The starting design is a nanobody directed at a Sel1 repeat protein from Arachnia, and at the outset it has no reliably modelled way of sitting on that target. The structures and outcomes here are all computed rather than measured, so every verdict on binding is a prediction drawn from a modelled interface.

The target sequence is: MSQDVEALIDLGFKAYGRGDNTQAARWWRMAAAQRRSDAMVNLGLLVNNPADRDEATQWFFRAALLGNTDGMLLLSGILQEQGDHAVAQNWLQKAADLGDPRAVDALTRARNTPRRMETDPKHGETDQLDDLTLVD

The starting nanobody is: DVQLQASGGGSVQAGGSLRLSCVASQNALRIGIMGWYRQVPGSQRERVALIGPSRKNYAGSVEGRFTISRDNAKNSIYLQMNNLKPEDSAVYYCRAFYNSDYWGQGTQVTVSS

Structure prediction before any mutation:
Amino acid sequence: MSQDVEALIDLGFKAYGRGDNTQAARWWRMAAAQRRSDAMVNLGLLVNNPADRDEATQWFFRAALLGNTDGMLLLSGILQEQGDHAVAQNWLQKAADLGDPRAVDALTRARNTPRRMETDPKHGETDQLDDLTLVD
Amino acid sequence: DVQLQASGGGSVQAGGSLRLSCVASQNALRIGIMGWYRQVPGSQRERVALIGPSRKNYAGSVEGRFTISRDNAKNSIYLQMNNLKPEDSAVYYCRAFYNSDYWGQGTQVTVSS
């Protein structure tokens, strides 16, 4: 019989907890292959680093397309870091429309914080949505 | 940069309870894999509990007795430790992983017989 997808996710956490990121990724890839968006988020977090944003972005994007609001928020954070503020705002709005209170709070704070960069692509802005940014 | 401050350690009698807190300096705790590890001198750090965006995971030795939780509004995670045993005595460290690996300074838990 097929492996229980909940067990795959838990095995990934066990492997991650003992420092075995290679095995954690293997378990979470199997769960992601069954369209579990939470495993996609875990994979994205595992590979997310300044030298390898591309793979993390792909995993967060796949999770976001399945309606996972954690994926939308994480993707928005990377896009803001890269200067793609308008696209980042669109993902944040999608998460808020789905009822994610973190996204609602972030949009409220952005509205109340004057910024010159609503549509500016690459201007180095780093603090547009402080509560949701994943980078320092 | 993200800084993590762990607190809430102390001394208790066996069977007692403690609640550990870990506060992040920025938004690091909102969407990460976070957790608690513990270390006895001379041993490697061991996982106690992890919390991801949608899942919790516990070491078998603490399952049913410890509960990890996250409060995004306070940028904090907690470890509620019930029915403490002398073997739970250790320095407890919080960990955050989202774009890099961050560790807090430890907080000592001592459980006496």

Residues are numbered sequentially along each chain, not by an antibody scheme.

The first step is F97->L in the nanobody's CDR3. Without a settled pose, the phenylalanine has no contacts we can assign. The variant is a far better predicted binder, and the change is kept. L97 nestles against target Y16, L45 and L46, which suggests that a compact, branched side chain fits this hydrophobic patch where the rigid ring does not.

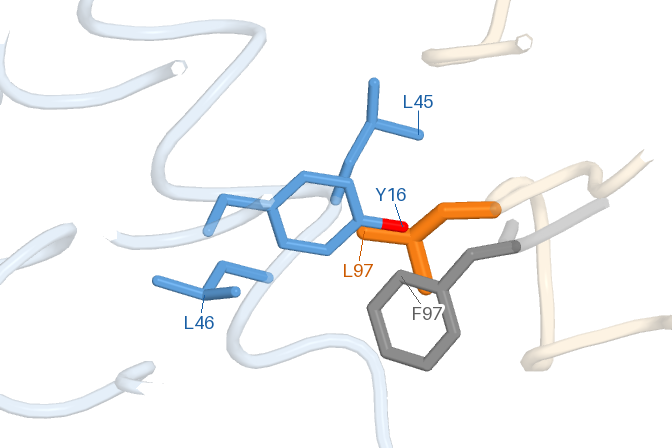
F97->L beside target Y16, L45 and L46, with the old side chain gray, the new one orange and target residues blue. Each close-up shows one of several predicted models, with close polar atoms joined by dashes; the text counts only contacts that most of the models share.

Next comes R95->W, also in CDR3, where the arginine lies against target Y16 and hydrogen-bonds to it. The predicted effect is strongly negative, and R95 stays. The model can no longer place the nanobody with confidence. A bulky indole probably cannot follow the path of the slender, flexible arginine beside Y16.

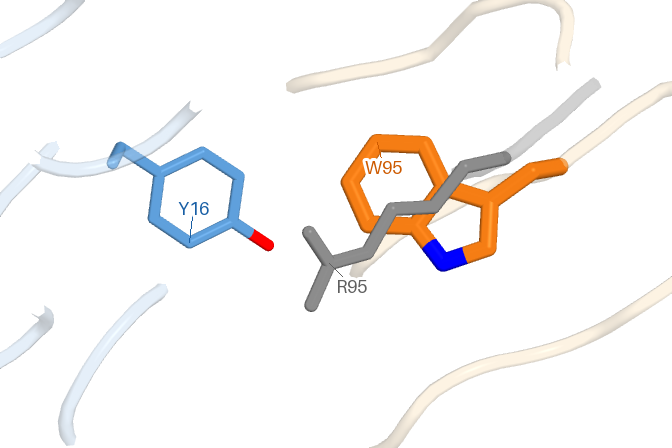
R95->W with target Y16.

K56->I alters a CDR2 lysine that has no lasting contact with the target. The score is essentially unchanged, so the lysine remains. Isoleucine finds no partner either. Elsewhere, binder R30 gains a backbone hydrogen bond to target R102 and binder Q26 loses one to target D136, with no apparent net consequence.

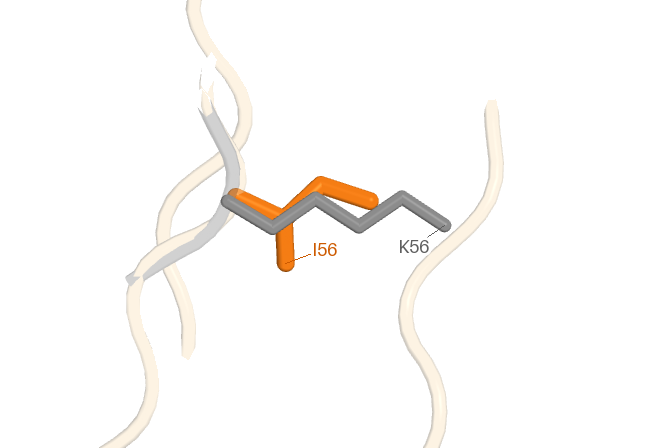
K56->I, with no target residue near enough to draw.

P53->G removes a CDR2 proline that rests on target V41 and D70. This is expected to enhance affinity, and it is carried forward. Glycine only grazes D70. Binder R47 now reaches target K14, while the hydrogen bonds from binder S54 to target D38 and from Q26 to D136 disappear. The contacts do not readily explain the gain, though a freer backbone may let the loop settle more comfortably.

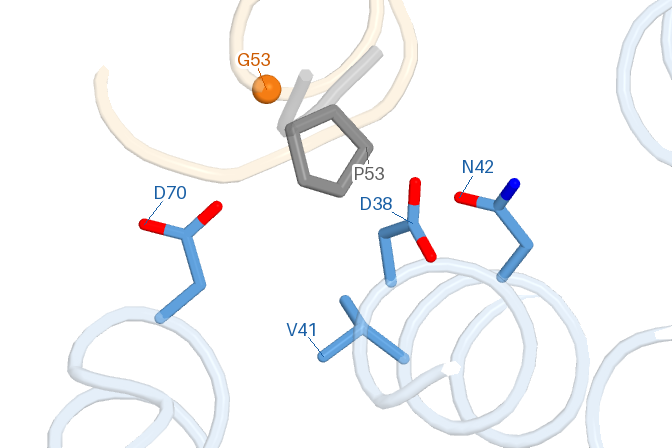
P53->G with target D38, V41, N42 and D70.

The following step is a pair, R30->L/G52->R. In CDR1, R30 leans on target R102, makes a backbone hydrogen bond to it, and lies near the like charge of target R109. In CDR2, G52 just brushes target F13. The pair is superior by the score, and both changes join the best design so far.

L30 has no regular partner. R52 stretches across target F13, V41 and L45, hydrogen-bonds to N42 and forms a salt bridge with D70, while binder I33 gives up its contacts with N42 and L45. Arginine plausibly suits this site because its aliphatic stem covers hydrophobic surface and its tip reaches polar groups. Relief of charge repulsion at position 30 may also help, and this step cannot separate the two.

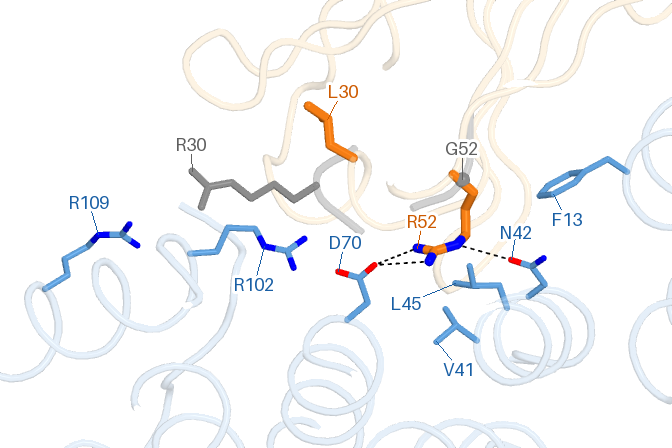
R30->L/G52->R with target F13, V41, N42, L45, D70, R102 and R109.

In Q26->G/L97->D, the CDR1 glutamine has no steady partner, while the leucine occupies the patch formed by target Y16, L45 and L46. The result is a poorer predicted binder and is set aside. G26 makes no contact. D97 touches and hydrogen-bonds to Y16 but leaves both target leucines. Putting a charge against a greasy surface is the likelier cost, although the glycine could contribute.

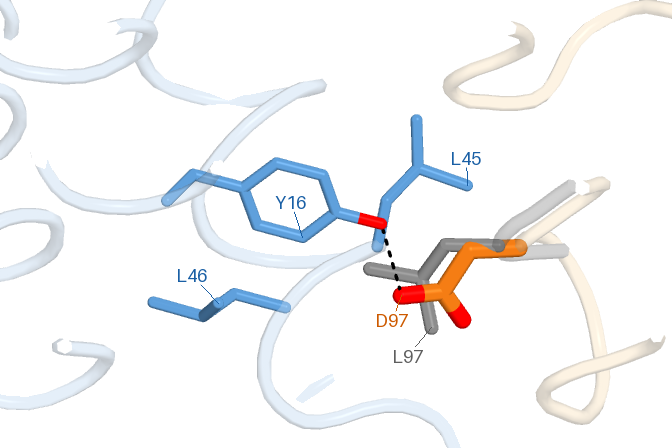
L97->D with target Y16, L45 and L46.

R52->G/N99->G replaces the arginine spanning target F13, V41, N42, L45 and D70, along with a CDR3 asparagine that has a backbone hydrogen bond to target R53. The pair is expected to reduce affinity, so neither change is kept. G52 merely skims F13, G99 skims target N48, and binder Y98 loses its backbone bond to N48. New hydrogen bonds to target Y16 and G17 apparently do not compensate. Either glycine, or both, may be responsible.

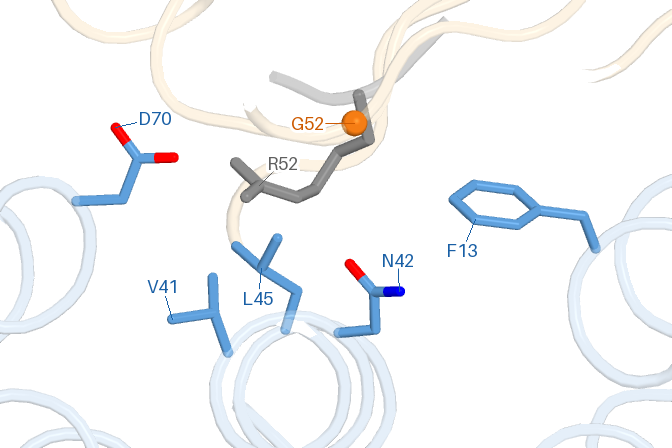
R52->G with target F13, V41, N42, L45 and D70.

Now consider G32->R/L50->V. G32 in CDR1 has only a glancing contact with target L45, and L50 in CDR2 sits against target F13 and Y16. By the score this variant is far inferior, and it is dropped.

The pose shifts. R32 takes up the very contacts R52 had, including the salt bridge to D70, and R52 now pairs with target D10. Binder I31 loses target D70, L73 and L74, and the shorter V50 hardly reaches G17. The two arginines seem to compete for one site, and an attractive new salt bridge does not offset the hydrophobic packing lost around it.

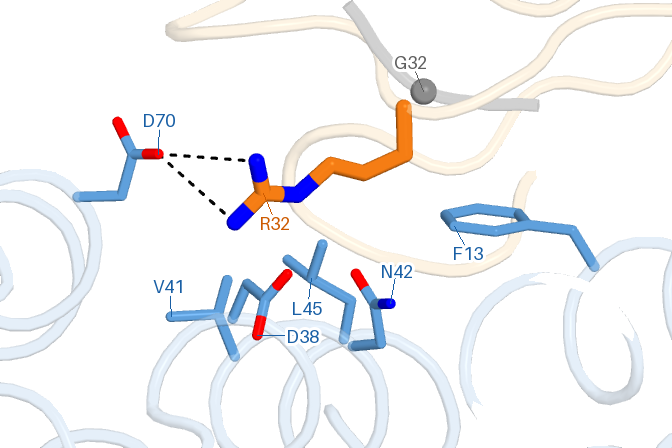
G32->R with target F13, D38, V41, N42, L45 and D70, the old binder laid onto the new pose.

A28->V/I31->L changes two CDR1 residues. A28 has no consistent contact, and I31 lies against target D70, L73 and L74. The predicted effect is neutral, and the best design so far stands. L31 keeps the same partners as its isomer. V28 picks up L134 near the target's C terminus, a contact that seems to add little.

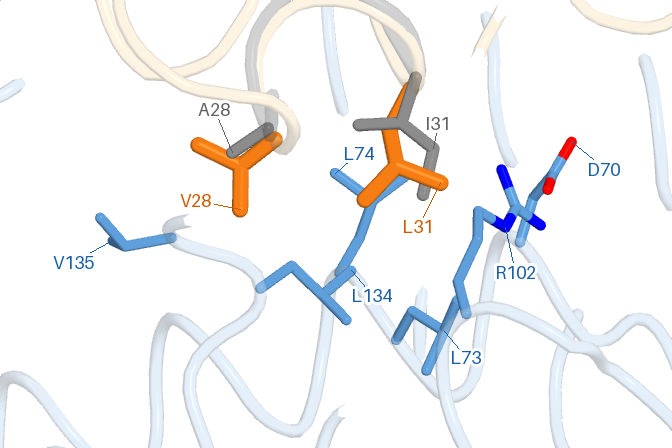
A28->V/I31->L with target D70, L73, L74, R102, L134 and V135.

R52->P/L97->Q alters both the arginine that reaches from target F13 to D70 and the leucine on target Y16, L45 and L46. It gives a much poorer predicted binder and is not adopted. P52 retains only F13. Q97 touches and hydrogen-bonds to Y16 but, like aspartate, abandons L45 and L46. Binder I33 also slips off target W28. Two sites are weakened at once, so the blame cannot be divided.

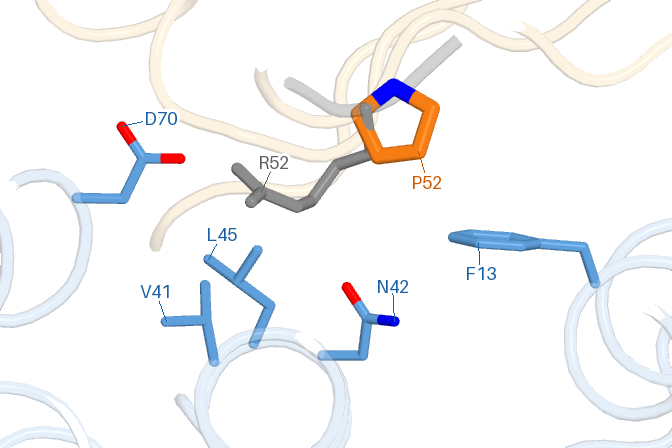
R52->P with target F13, V41, N42, L45 and D70.

With I33->V/L97->Y, the leucine on that same patch changes together with a CDR1 isoleucine that nests among target F13, Y16 and W28. Affinity is expected to fall sharply, and both originals stay. V33 holds only Y16. Y97 leaves the patch and hydrogen-bonds to the backbone of target N48. Valine may be too short for its site and tyrosine too large for its own, echoing the starting phenylalanine.

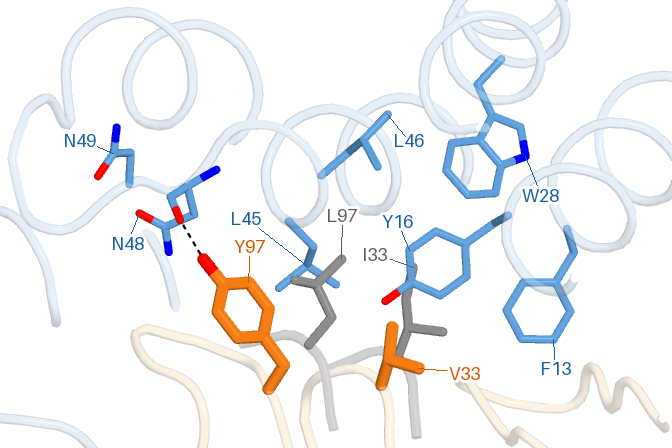
I33->V/L97->Y with target F13, Y16, W28, L45, L46, N48 and N49.

Q26->F places an aromatic ring where the CDR1 glutamine has no stable partner. The score hardly moves, and Q26 is retained. F26 lies against V135 and D136 at the very end of the target. Chain ends are often mobile, which may be why touching this one earns nothing.

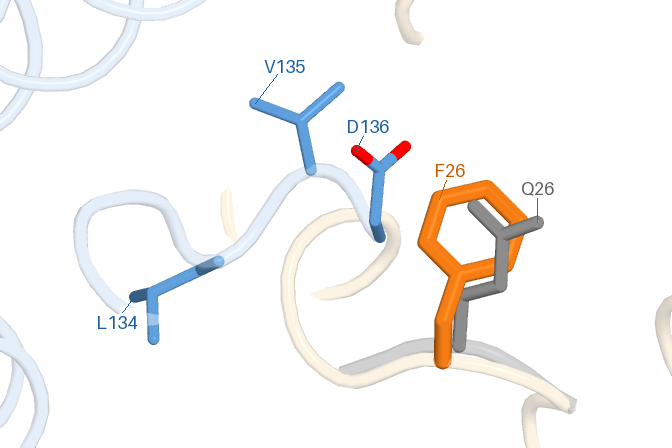
Q26->F with target L134, V135 and D136.

I31->L now appears alone, at the position that contacts target D70, L73 and L74. Predicted binding is about the same, so isoleucine remains. Leucine again meets the same residues, while nearby binder I33 trades target F13 for L45. This site appears to accept either branching pattern in a hydrophobic side chain of this size.

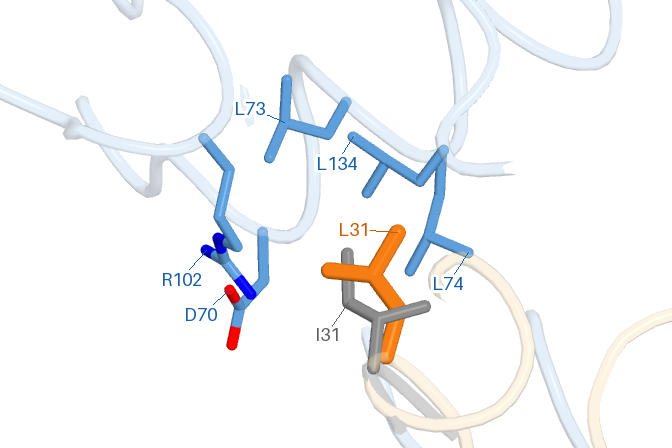
I31->L with target D70, L73, L74, R102 and L134.

I33->S changes only the isoleucine among target F13, Y16 and W28. The predicted effect is large and negative, and the change is discarded. Serine makes just faint contact with Y16 and L45, and binder R47 loses target K14. A small polar side chain probably leaves the aromatic cluster unfilled, consistent with what valine suggested.

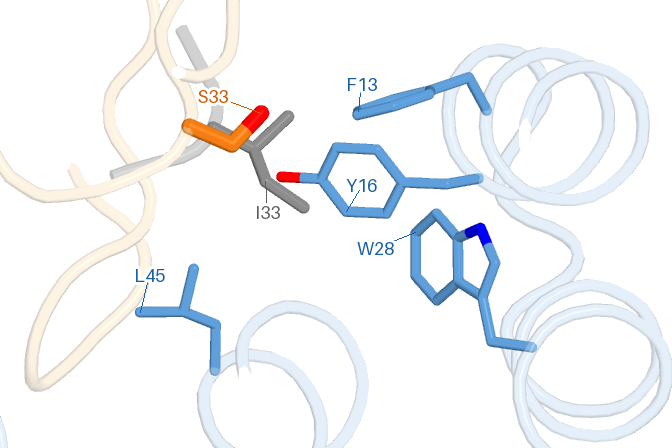
I33->S with target F13, Y16, W28 and L45.

L50->M/R52->S modifies the CDR2 leucine on target F13 and Y16 and the arginine that is salt-bridged to target D70. The variant is inferior by the score and goes no further. M50 preserves the leucine's contacts. S52 keeps F13 and the hydrogen bond to N42 but cannot reach V41, L45 or D70. That lost reach is the more likely cause, though the methionine is not tested alone.

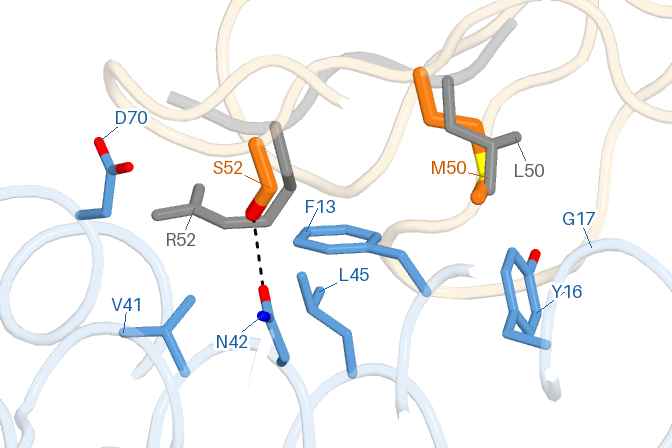
L50->M/R52->S with target F13, Y16, G17, V41, N42, L45 and D70.

N57->L replaces a CDR2 asparagine that rests against target F13. No real change in affinity is predicted, and N57 stays. Leucine touches both F13 and K14, and binder R55 gains a salt bridge to target D38. Meanwhile, framework residues Y37 and R47 lose target G17 and K14, respectively. The gains and losses may simply cancel.

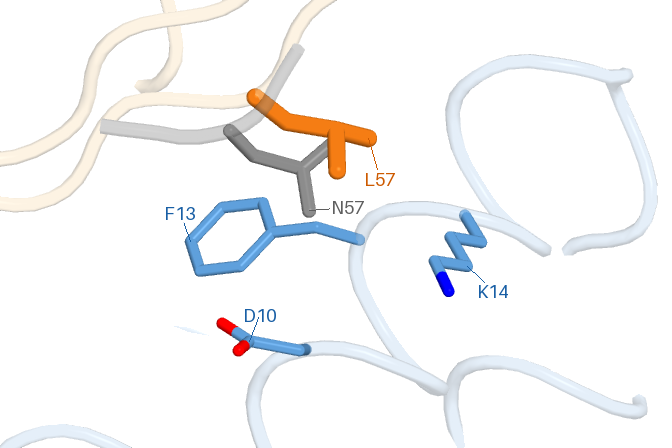
N57->L with target D10, F13 and K14.

I33->Y puts a larger side chain in place of the isoleucine that contacts target F13, Y16 and W28. This is a far poorer predicted binder, and I33 is retained. Tyrosine keeps those partners, adds N42 and L45, and hydrogen-bonds to the N42 backbone. However, binder R95 no longer lies against Y16, and Y37 and R47 lose their packing against G17 and K14. The ring probably crowds its neighbors, so one residue gains contacts at the expense of the overall fit.

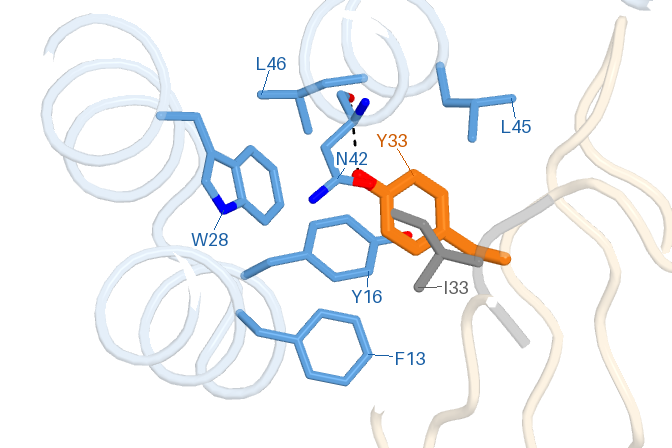
I33->Y with target F13, Y16, W28, N42, L45 and L46.

The best design overall carries R30->L/G52->R/P53->G/F97->L. It is a far better predicted binder than the start and has a confidently modelled interface.

Its sequence is: DVQLQASGGGSVQAGGSLRLSCVASQNALLIGIMGWYRQVPGSQRERVALIRGSRKNYAGSVEGRFTISRDNAKNSIYLQMNNLKPEDSAVYYCRALYNSDYWGQGTQVTVSS

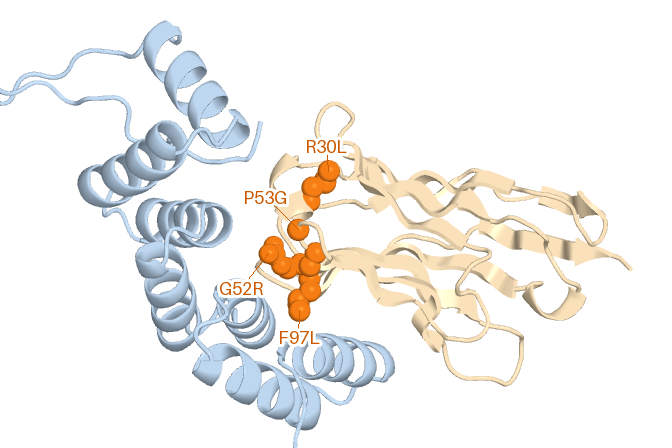
The final complex, with the target pale blue, the binder pale orange and side chains that differ from the start as orange spheres.

For this largely helical surface, the predictions favor medium-sized aliphatic side chains that fit closely. The nanobody does best with leucine at 97 against target Y16, L45 and L46, isoleucine at 33 among target F13, Y16 and W28, and isoleucine or leucine at 31 beside target L73 and L74. Binder L50 adds cover over F13 and Y16.

Around this core, the predictions favor arginine at 52, crossing hydrophobic surface to reach target N42 and D70, glycine over proline at 53, and arginine over tryptophan at 95. The modelled interface also includes salt bridges from binder R55 to target E6 and D10, and backbone hydrogen bonds from binder Y98 and N99 to target N48 and R53, though none of these is tested in isolation.

The designs predicted to fare worse suggest avoiding polar or aromatic residues at 97, smaller or bulkier ones at 33, short side chains at 52, and a competing arginine at 32. Extra contacts with the target's C-terminal tail bring no predicted benefit.